Designing a minibinder against RimM

The starting design was a 77-residue minibinder that lay against ribosome maturation factor RimM, from a Candidatus Manganitrophaceae bacterium, using its helix and the edge of its second strand. All structures and binding effects described here were computed, and none was measured.

Target sequence: MNEDLITIGKVLKPLGLQGEVKVALLTDFPERFDDLETVTVRRNEGDFFQLDIARVRHGAPFVYLSFVGLTDLAKVRPLQGALLQVPASERVVLREGRYFHSDLLGMDVYTTSGLVLGEISDIIETGSHDVLVVSNGTKEFMIPAHPKFVVSLDLLKKRIVIDPVEGLLDL

Starting binder: GRFARITVTRRSLVPEPLDSLRVTITQPLDEDDPGHLDWLIDRAFRVLNVIAFSERDPFDLENSELESFEVEVFERN

The predicted pose of the binder on its target:
């Protein structure tokens, strides 16, 4: 797989004797750990491998992880100091006030059927869900920034996929 | 700079589930463009329409009426 990786956490230290590790959060979206099945563990540029996540426990500003097959202190101790990375294409949960508007401006917008809608040209704050304004040069579309409509978001590829429920794009 | 704060409120004409929907947007205003405020007002109504379309119990725009419409122009640092 030849894609850019983003760092979402750093292993600080083992916690207890059963293979749990304390992880410093390096993402604005800590809930993304809840849906992760695998993560790349990077100890340096040439020393990386994938682990399957067994359990996730939250405790801001940290997260606590355990890994399939790594169930004791001796097996997780070598992970101390390692970076936890995922492909930039991994889905991000949108939450009010949890993304930077500057990160979204200029993103290419697609529907779940592959239709190209345009790029994000503006974001309108409303006191409830923000509204993404998408322009293709001749038409504007307005998409509430809510998981009902936003299926995936890839900050590195500058791509967002929306599910345009019937009638939304005609408003 | 100059800004416009536009608030649109629609009231439901049906007894339930929602009795009103209110949207406020605040946008930079170019006072040198005489059509810009009207364009922003149109934008506020379009925003209300898409918010009404949002989940849970969508607000029924067809069985509603405009309750209030407010525009405030102000200066902000």

At one end of the site, binder Arg43 formed salt bridges with target Asp122 and Glu140, and binder Arg46 also paired with Glu140. In the middle, binder Ile25, Val47, Val50 and Ile51 covered a hydrophobic patch that included target Ile124, Val131 and Met142. At the other end, binder Phe53 nestled among target Phe149, Val165, Gly167, Leu168 and Leu171. Each variant was compared with the baseline, the best design up to that point.

Once asparagine 49 to arginine was introduced, the design became a tighter binder in the prediction. Both side chains, on the binder's helix, only grazed target Leu171. Elsewhere, binder Thr24 gained a backbone hydrogen bond with target Thr126 and binder Ser54 a hydrogen bond to target His129, while binder Ile51 left target Val131. A positive charge may have suited the acidic end of the target chain, although no salt bridge appeared. This variant became the baseline.

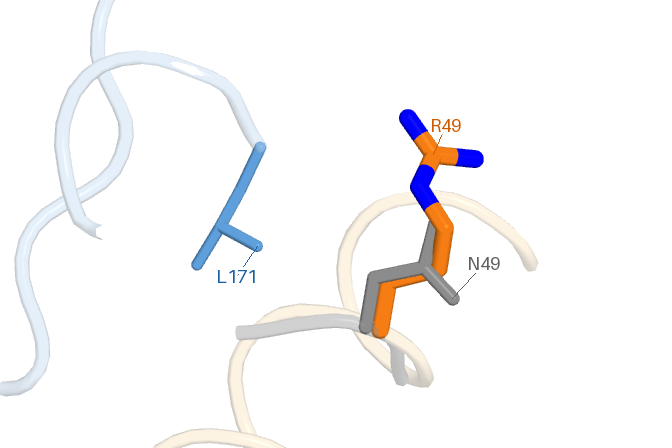
Asparagine 49 to arginine beside target Leu171, with the old side chain gray, the new one orange and target residues blue. In every panel, a dashed line is a polar contact in that particular model; only those that persist from model to model count as bonds in the text.

Arginine 49 to phenylalanine was flagged as probably looser than the baseline. The ring made no more of target Leu171 than arginine had, and the newly gained hydrogen bonds to target Thr126 and His129 disappeared. This peripheral position seemed to offer little surface for a hydrophobic group to bury, and arginine stayed.

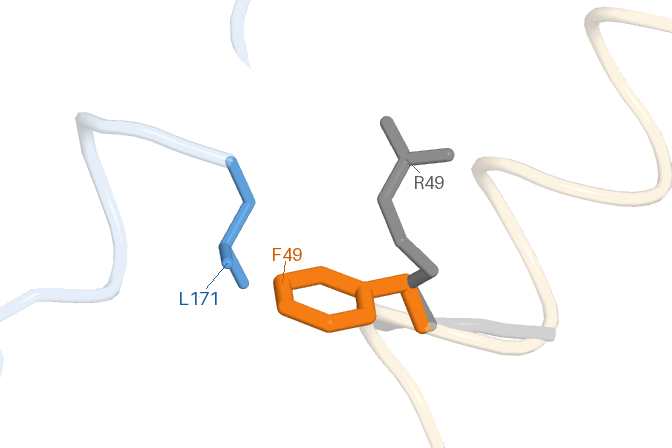
Arginine 49 to phenylalanine beside target Leu171.

With threonine 26 to alanine, valine 50 to tryptophan and glutamate 55 to glutamine together, the baseline was predicted to remain by far the better binder. The variant could not be placed reliably on the target. Binder Thr26 and Glu55 had been marginal to the interface, whereas Val50 had sat centrally against target Val131, Met142, Pro144 and Leu171. Crowding by tryptophan was a plausible cause, but it was not tested alone.

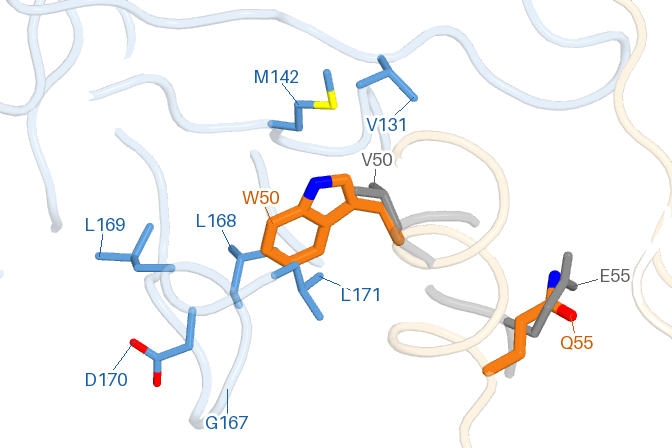
Valine 50 to tryptophan and glutamate 55 to glutamine, overlaid on the earlier pose near target Val131, Met142 and Leu171.

Swapped into the baseline, arginine 46 to leucine impaired predicted binding. From the helix, arginine had made a salt bridge with target Glu140 and hydrogen bonds to the backbone of Glu140 and Leu171, while resting against Met142. Leucine kept only the Met142 contact, which suggested that the charged tip mattered as well as the hydrocarbon stem.

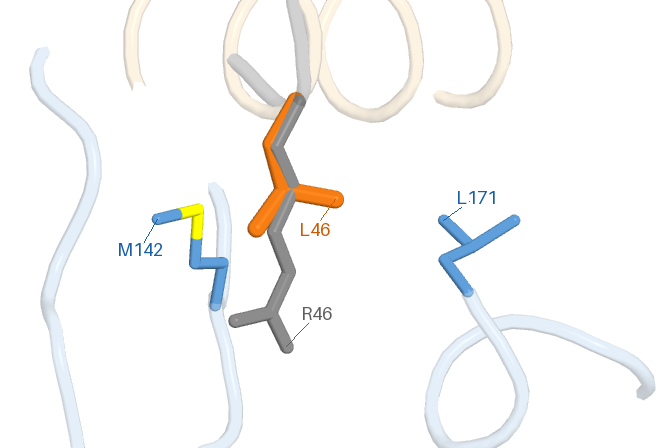
Arginine 46 to leucine near target Met142 and Leu171, with the old binder overlaid on the new pose.

When isoleucine 25 to valine, arginine 46 to lysine and phenylalanine 53 to tryptophan were combined, modelled engagement with the target faded. The shorter valine kept target Ile124 but no longer reached Thr126. Lysine retained the positive charge yet lost arginine's salt bridge and hydrogen bonds, and tryptophan touched the same target residues as phenylalanine. The lost contacts could account for the decline, but the blame could not be divided.

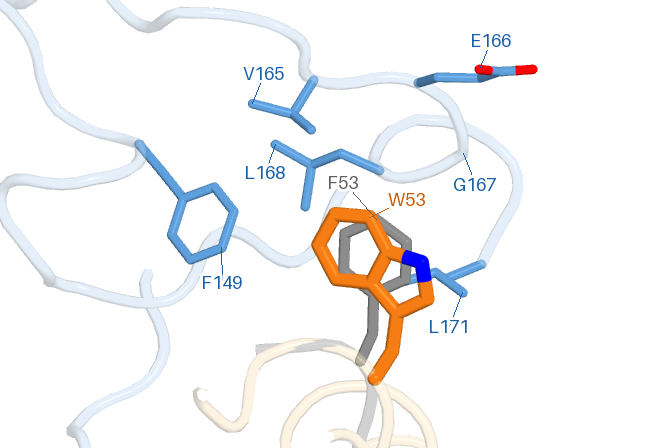
Phenylalanine 53 to tryptophan among target Phe149, Val165, Leu168 and Leu171.

Isoleucine 25 to lysine was expected to weaken binding greatly. Isoleucine had projected from the binder's second strand onto target Ile124 and Thr126, and with lysine no dependable binding arrangement emerged. Burying a charge against a hydrophobic surface is costly, which probably explained the result.

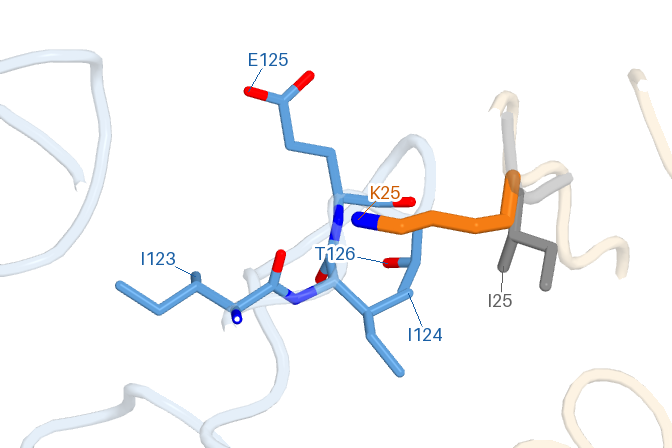
Isoleucine 25 to lysine, overlaid on the earlier pose near target Ile124 and Thr126.

Once isoleucine 25 to leucine, arginine 43 to tyrosine and serine 54 to tryptophan were introduced, the design became a far weaker predicted binder. Its position on the target was uncertain, so new contacts could not be read. The substitutions reshaped the side chain facing target Ile124, removed a charge paired with Asp122 and Glu140, and put a bulky ring where serine had bonded to His129. Any of these could have contributed.

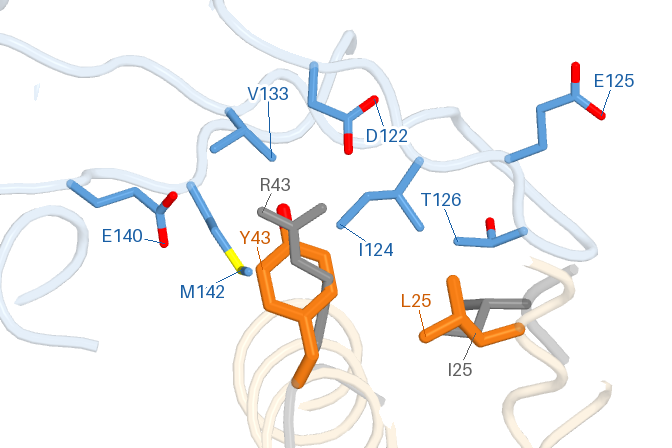
Arginine 43 to tyrosine and isoleucine 25 to leucine near target Asp122, Ile124 and Glu140.

Arginine 46 to phenylalanine came out as probably looser than the baseline. The ring lay against target Met142 and Leu171 but could supply neither the salt bridge to Glu140 nor the hydrogen bonds to the target backbone. As with leucine, nonpolar contact apparently could not replace those polar interactions.

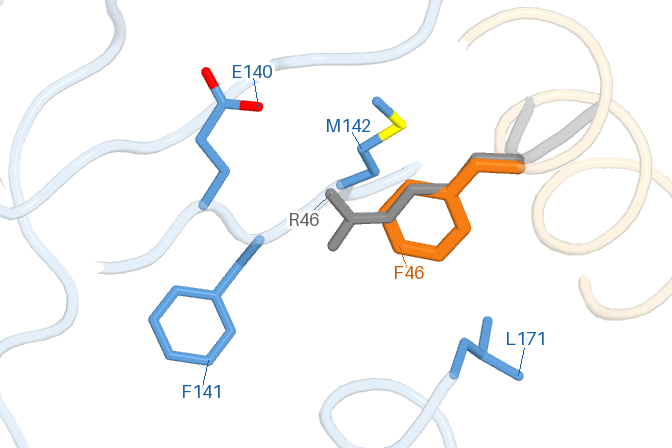
Arginine 46 to phenylalanine near target Glu140, Met142 and Leu171.

With isoleucine 25 to arginine, the baseline was expected to stay much the better binder. Arginine still touched target Ile124 but lost Thr126, the binder shifted, and the backbone hydrogen bond between binder Thr24 and target Thr126 broke. Together with the lysine result, this suggested that a long, charged side chain did not fit here.

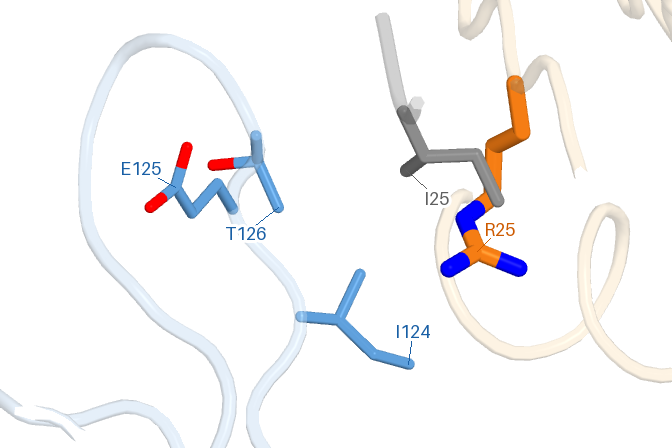
Isoleucine 25 to arginine near target Ile124, Glu125 and Thr126.

Swapping in arginine 43 to asparagine, arginine 46 to lysine and arginine 49 to glutamine reduced computed binding. Asn43 touched target Met142 but lost Ile124 and the salt bridges to Asp122 and Glu140. Lys46 kept a hydrogen bond to the Glu140 backbone without the salt bridge, and Gln49 remained peripheral. The binder's second strand gained hydrogen bonds to target Ile123 and Glu125, but these apparently did not compensate for the combined losses.

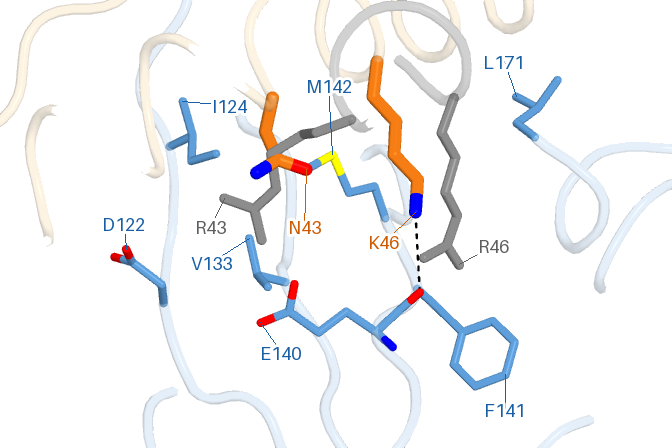
Arginine 46 to lysine and arginine 43 to asparagine near target Asp122, Glu140 and Met142.

The proline 58 to leucine variant's predicted engagement with the target intensified. Neither residue, in the loop after the binder's helix, made lasting contact with the target. However, binder Ile51 regained target Val131, and binder Ser54 added a hydrogen bond involving the backbone with target Lys148. Removing proline's constraint may have let the helix end settle differently. The variant became the baseline.

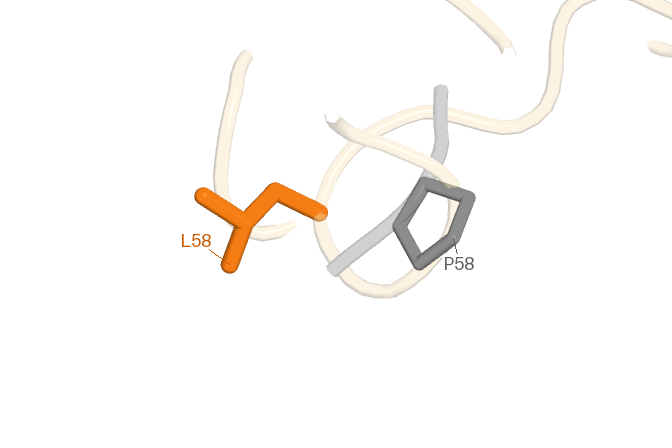
Proline 58 to leucine, with the old binder overlaid on the new pose and no target residue close enough to draw.

Serine 54 to leucine was expected to leave binding about unchanged. Near the end of the helix, serine had formed hydrogen bonds with target His129 and Lys148 and touched Pro144 and Phe149. Leucine gave up those bonds and instead pressed against His129, Pro144, His146 and Phe149, while binder Arg43 lost its salt bridge to target Asp122. Added packing seemed to balance the polar losses, and the baseline kept serine.

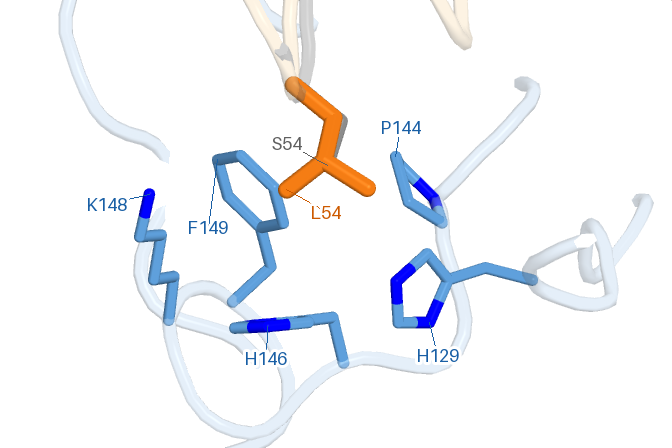
Serine 54 to leucine among target His129, Pro144, His146, Lys148 and Phe149.

Once threonine 24 to leucine, arginine 49 to methionine and arginine 56 to leucine were made, the design became a much weaker binder in the model. The backbone hydrogen bond from strand position 24 moved from target Thr126 to Gly127. Met49 only skimmed target Leu171, and Leu56, in the loop, lost arginine's faint contact with target Phe149 and Val165. Binder Val50, Ile51 and Ser54 each lost a contact too. Altered strand pairing and reduced positive charge were both possible causes, and this variant could not separate them.

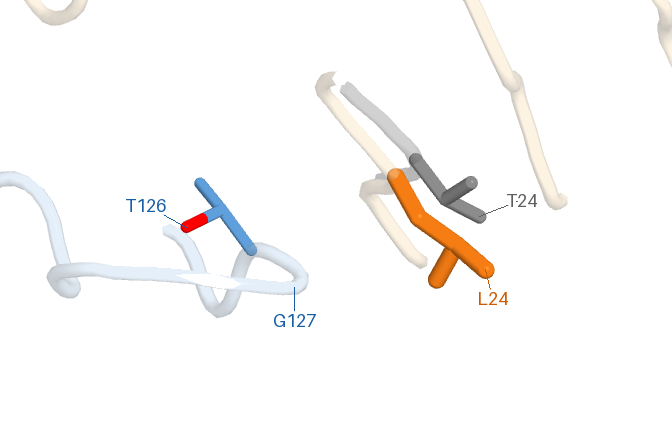
Threonine 24 to leucine beside target Thr126 and Gly127.

The combination of arginine 2 to tyrosine, serine 54 to leucine and serine 68 to arginine was flagged as probably tighter than the baseline. Leu54 made the same exchange of hydrogen bonds for packing as before, and binder Arg43 again released target Asp122. Positions 2 and 68, on the binder's first and third strands, had no persistent target contact before or after. Since Leu54 alone had been neutral, the gain presumably required at least one of these remote substitutions, though the contacts did not explain it. All three passed into the baseline.

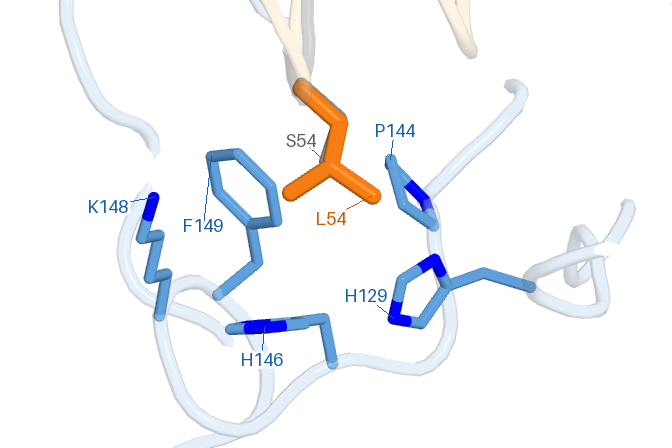
Serine 54 to leucine near target His129, Pro144, His146 and Phe149, with the old binder overlaid on the new pose.

With threonine 9 to valine, the baseline was roughly matched in predicted binding. The two side chains are similar in shape and both suit a strand, and neither engaged the target from this spot on the binder's first strand. Threonine was retained.

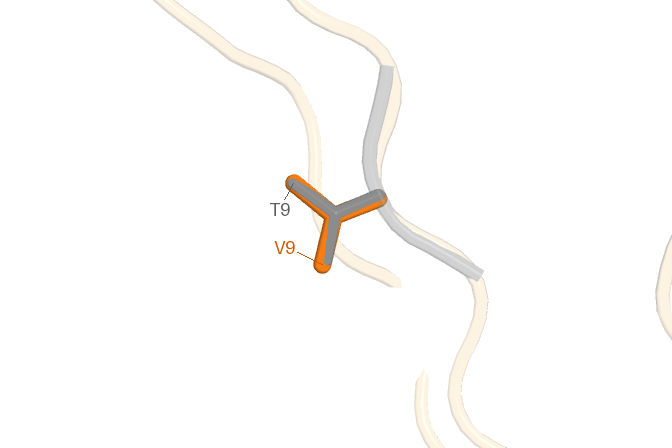
Threonine 9 to valine, with no target residue close enough to draw.

Placed in the baseline, phenylalanine 53 to isoleucine impaired modelled binding. Isoleucine kept target Phe149, Leu168 and Leu171 but fell short of Val165 and Gly167, and binder Ile51 lost target Thr126. Binder Arg43 recovered target Asp122, and binder Arg49 and Val50 added packing, without making up the difference. The broad ring probably filled this hydrophobic site better, and it was kept.

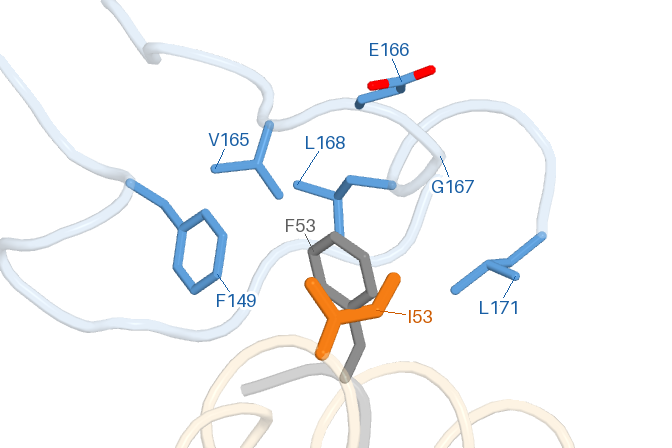
Phenylalanine 53 to isoleucine among target Phe149, Val165, Gly167, Leu168 and Leu171.

For arginine 22 to glutamate, predicted engagement with the target remained about steady. Either side chain, on the binder's second strand, only brushed target Thr126, although neighbouring Val23 gained contact with that residue. Charge appeared to matter little at this edge, and the baseline was unchanged.

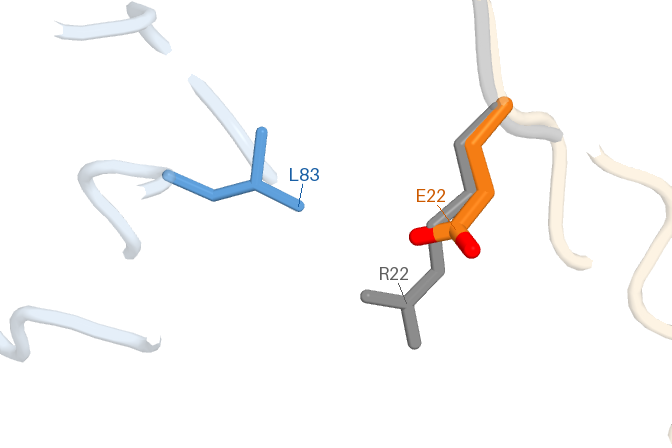
Arginine 22 to glutamate near target Leu83, with the old binder overlaid on the new pose.

The best design overall carried arginine 2 to tyrosine, asparagine 49 to arginine, serine 54 to leucine, proline 58 to leucine and serine 68 to arginine. It was predicted to bind far better than the starting design, with a confidently modelled interface.

Final binder: GYFARITVTRRSLVPEPLDSLRVTITQPLDEDDPGHLDWLIDRAFRVLRVIAFLERDLFDLENSELERFEVEVFERN

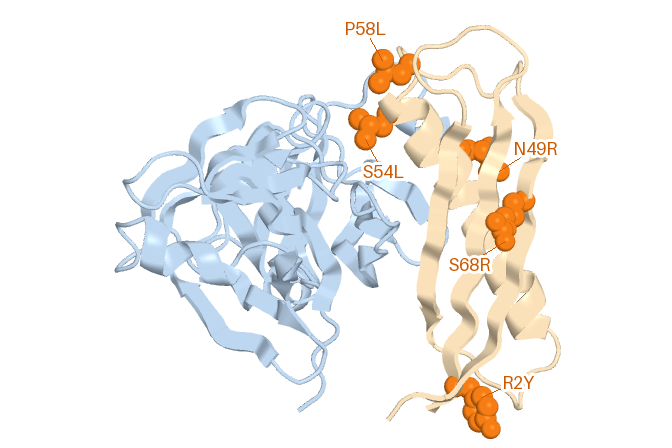
The final complex, with the target pale blue, the binder pale orange and side chains that differ from the start as orange spheres.

For this target, the predictions favored a hydrophobic centre bordered by polar anchors. Binder Ile25, Val47, Val50 and Ile51 covered the patch around target Ile124, Val131 and Met142, and an aromatic ring at binder position 53 filled the site beside target Phe149 and Leu168. Arginine was preferred at binder position 46, where it joined Arg43 in pairing with target Glu140, and at the peripheral position 49. Binder Thr24 tied the strand edge to target Thr126 through its backbone, while position 54 accepted either serine or leucine. The predictions disfavored lysine or arginine at 25, a hydrophobic replacement at 46, phenylalanine at 49 and isoleucine at 53. They also gave reason to avoid tryptophan at 50 or 54, although each was tried only alongside other substitutions.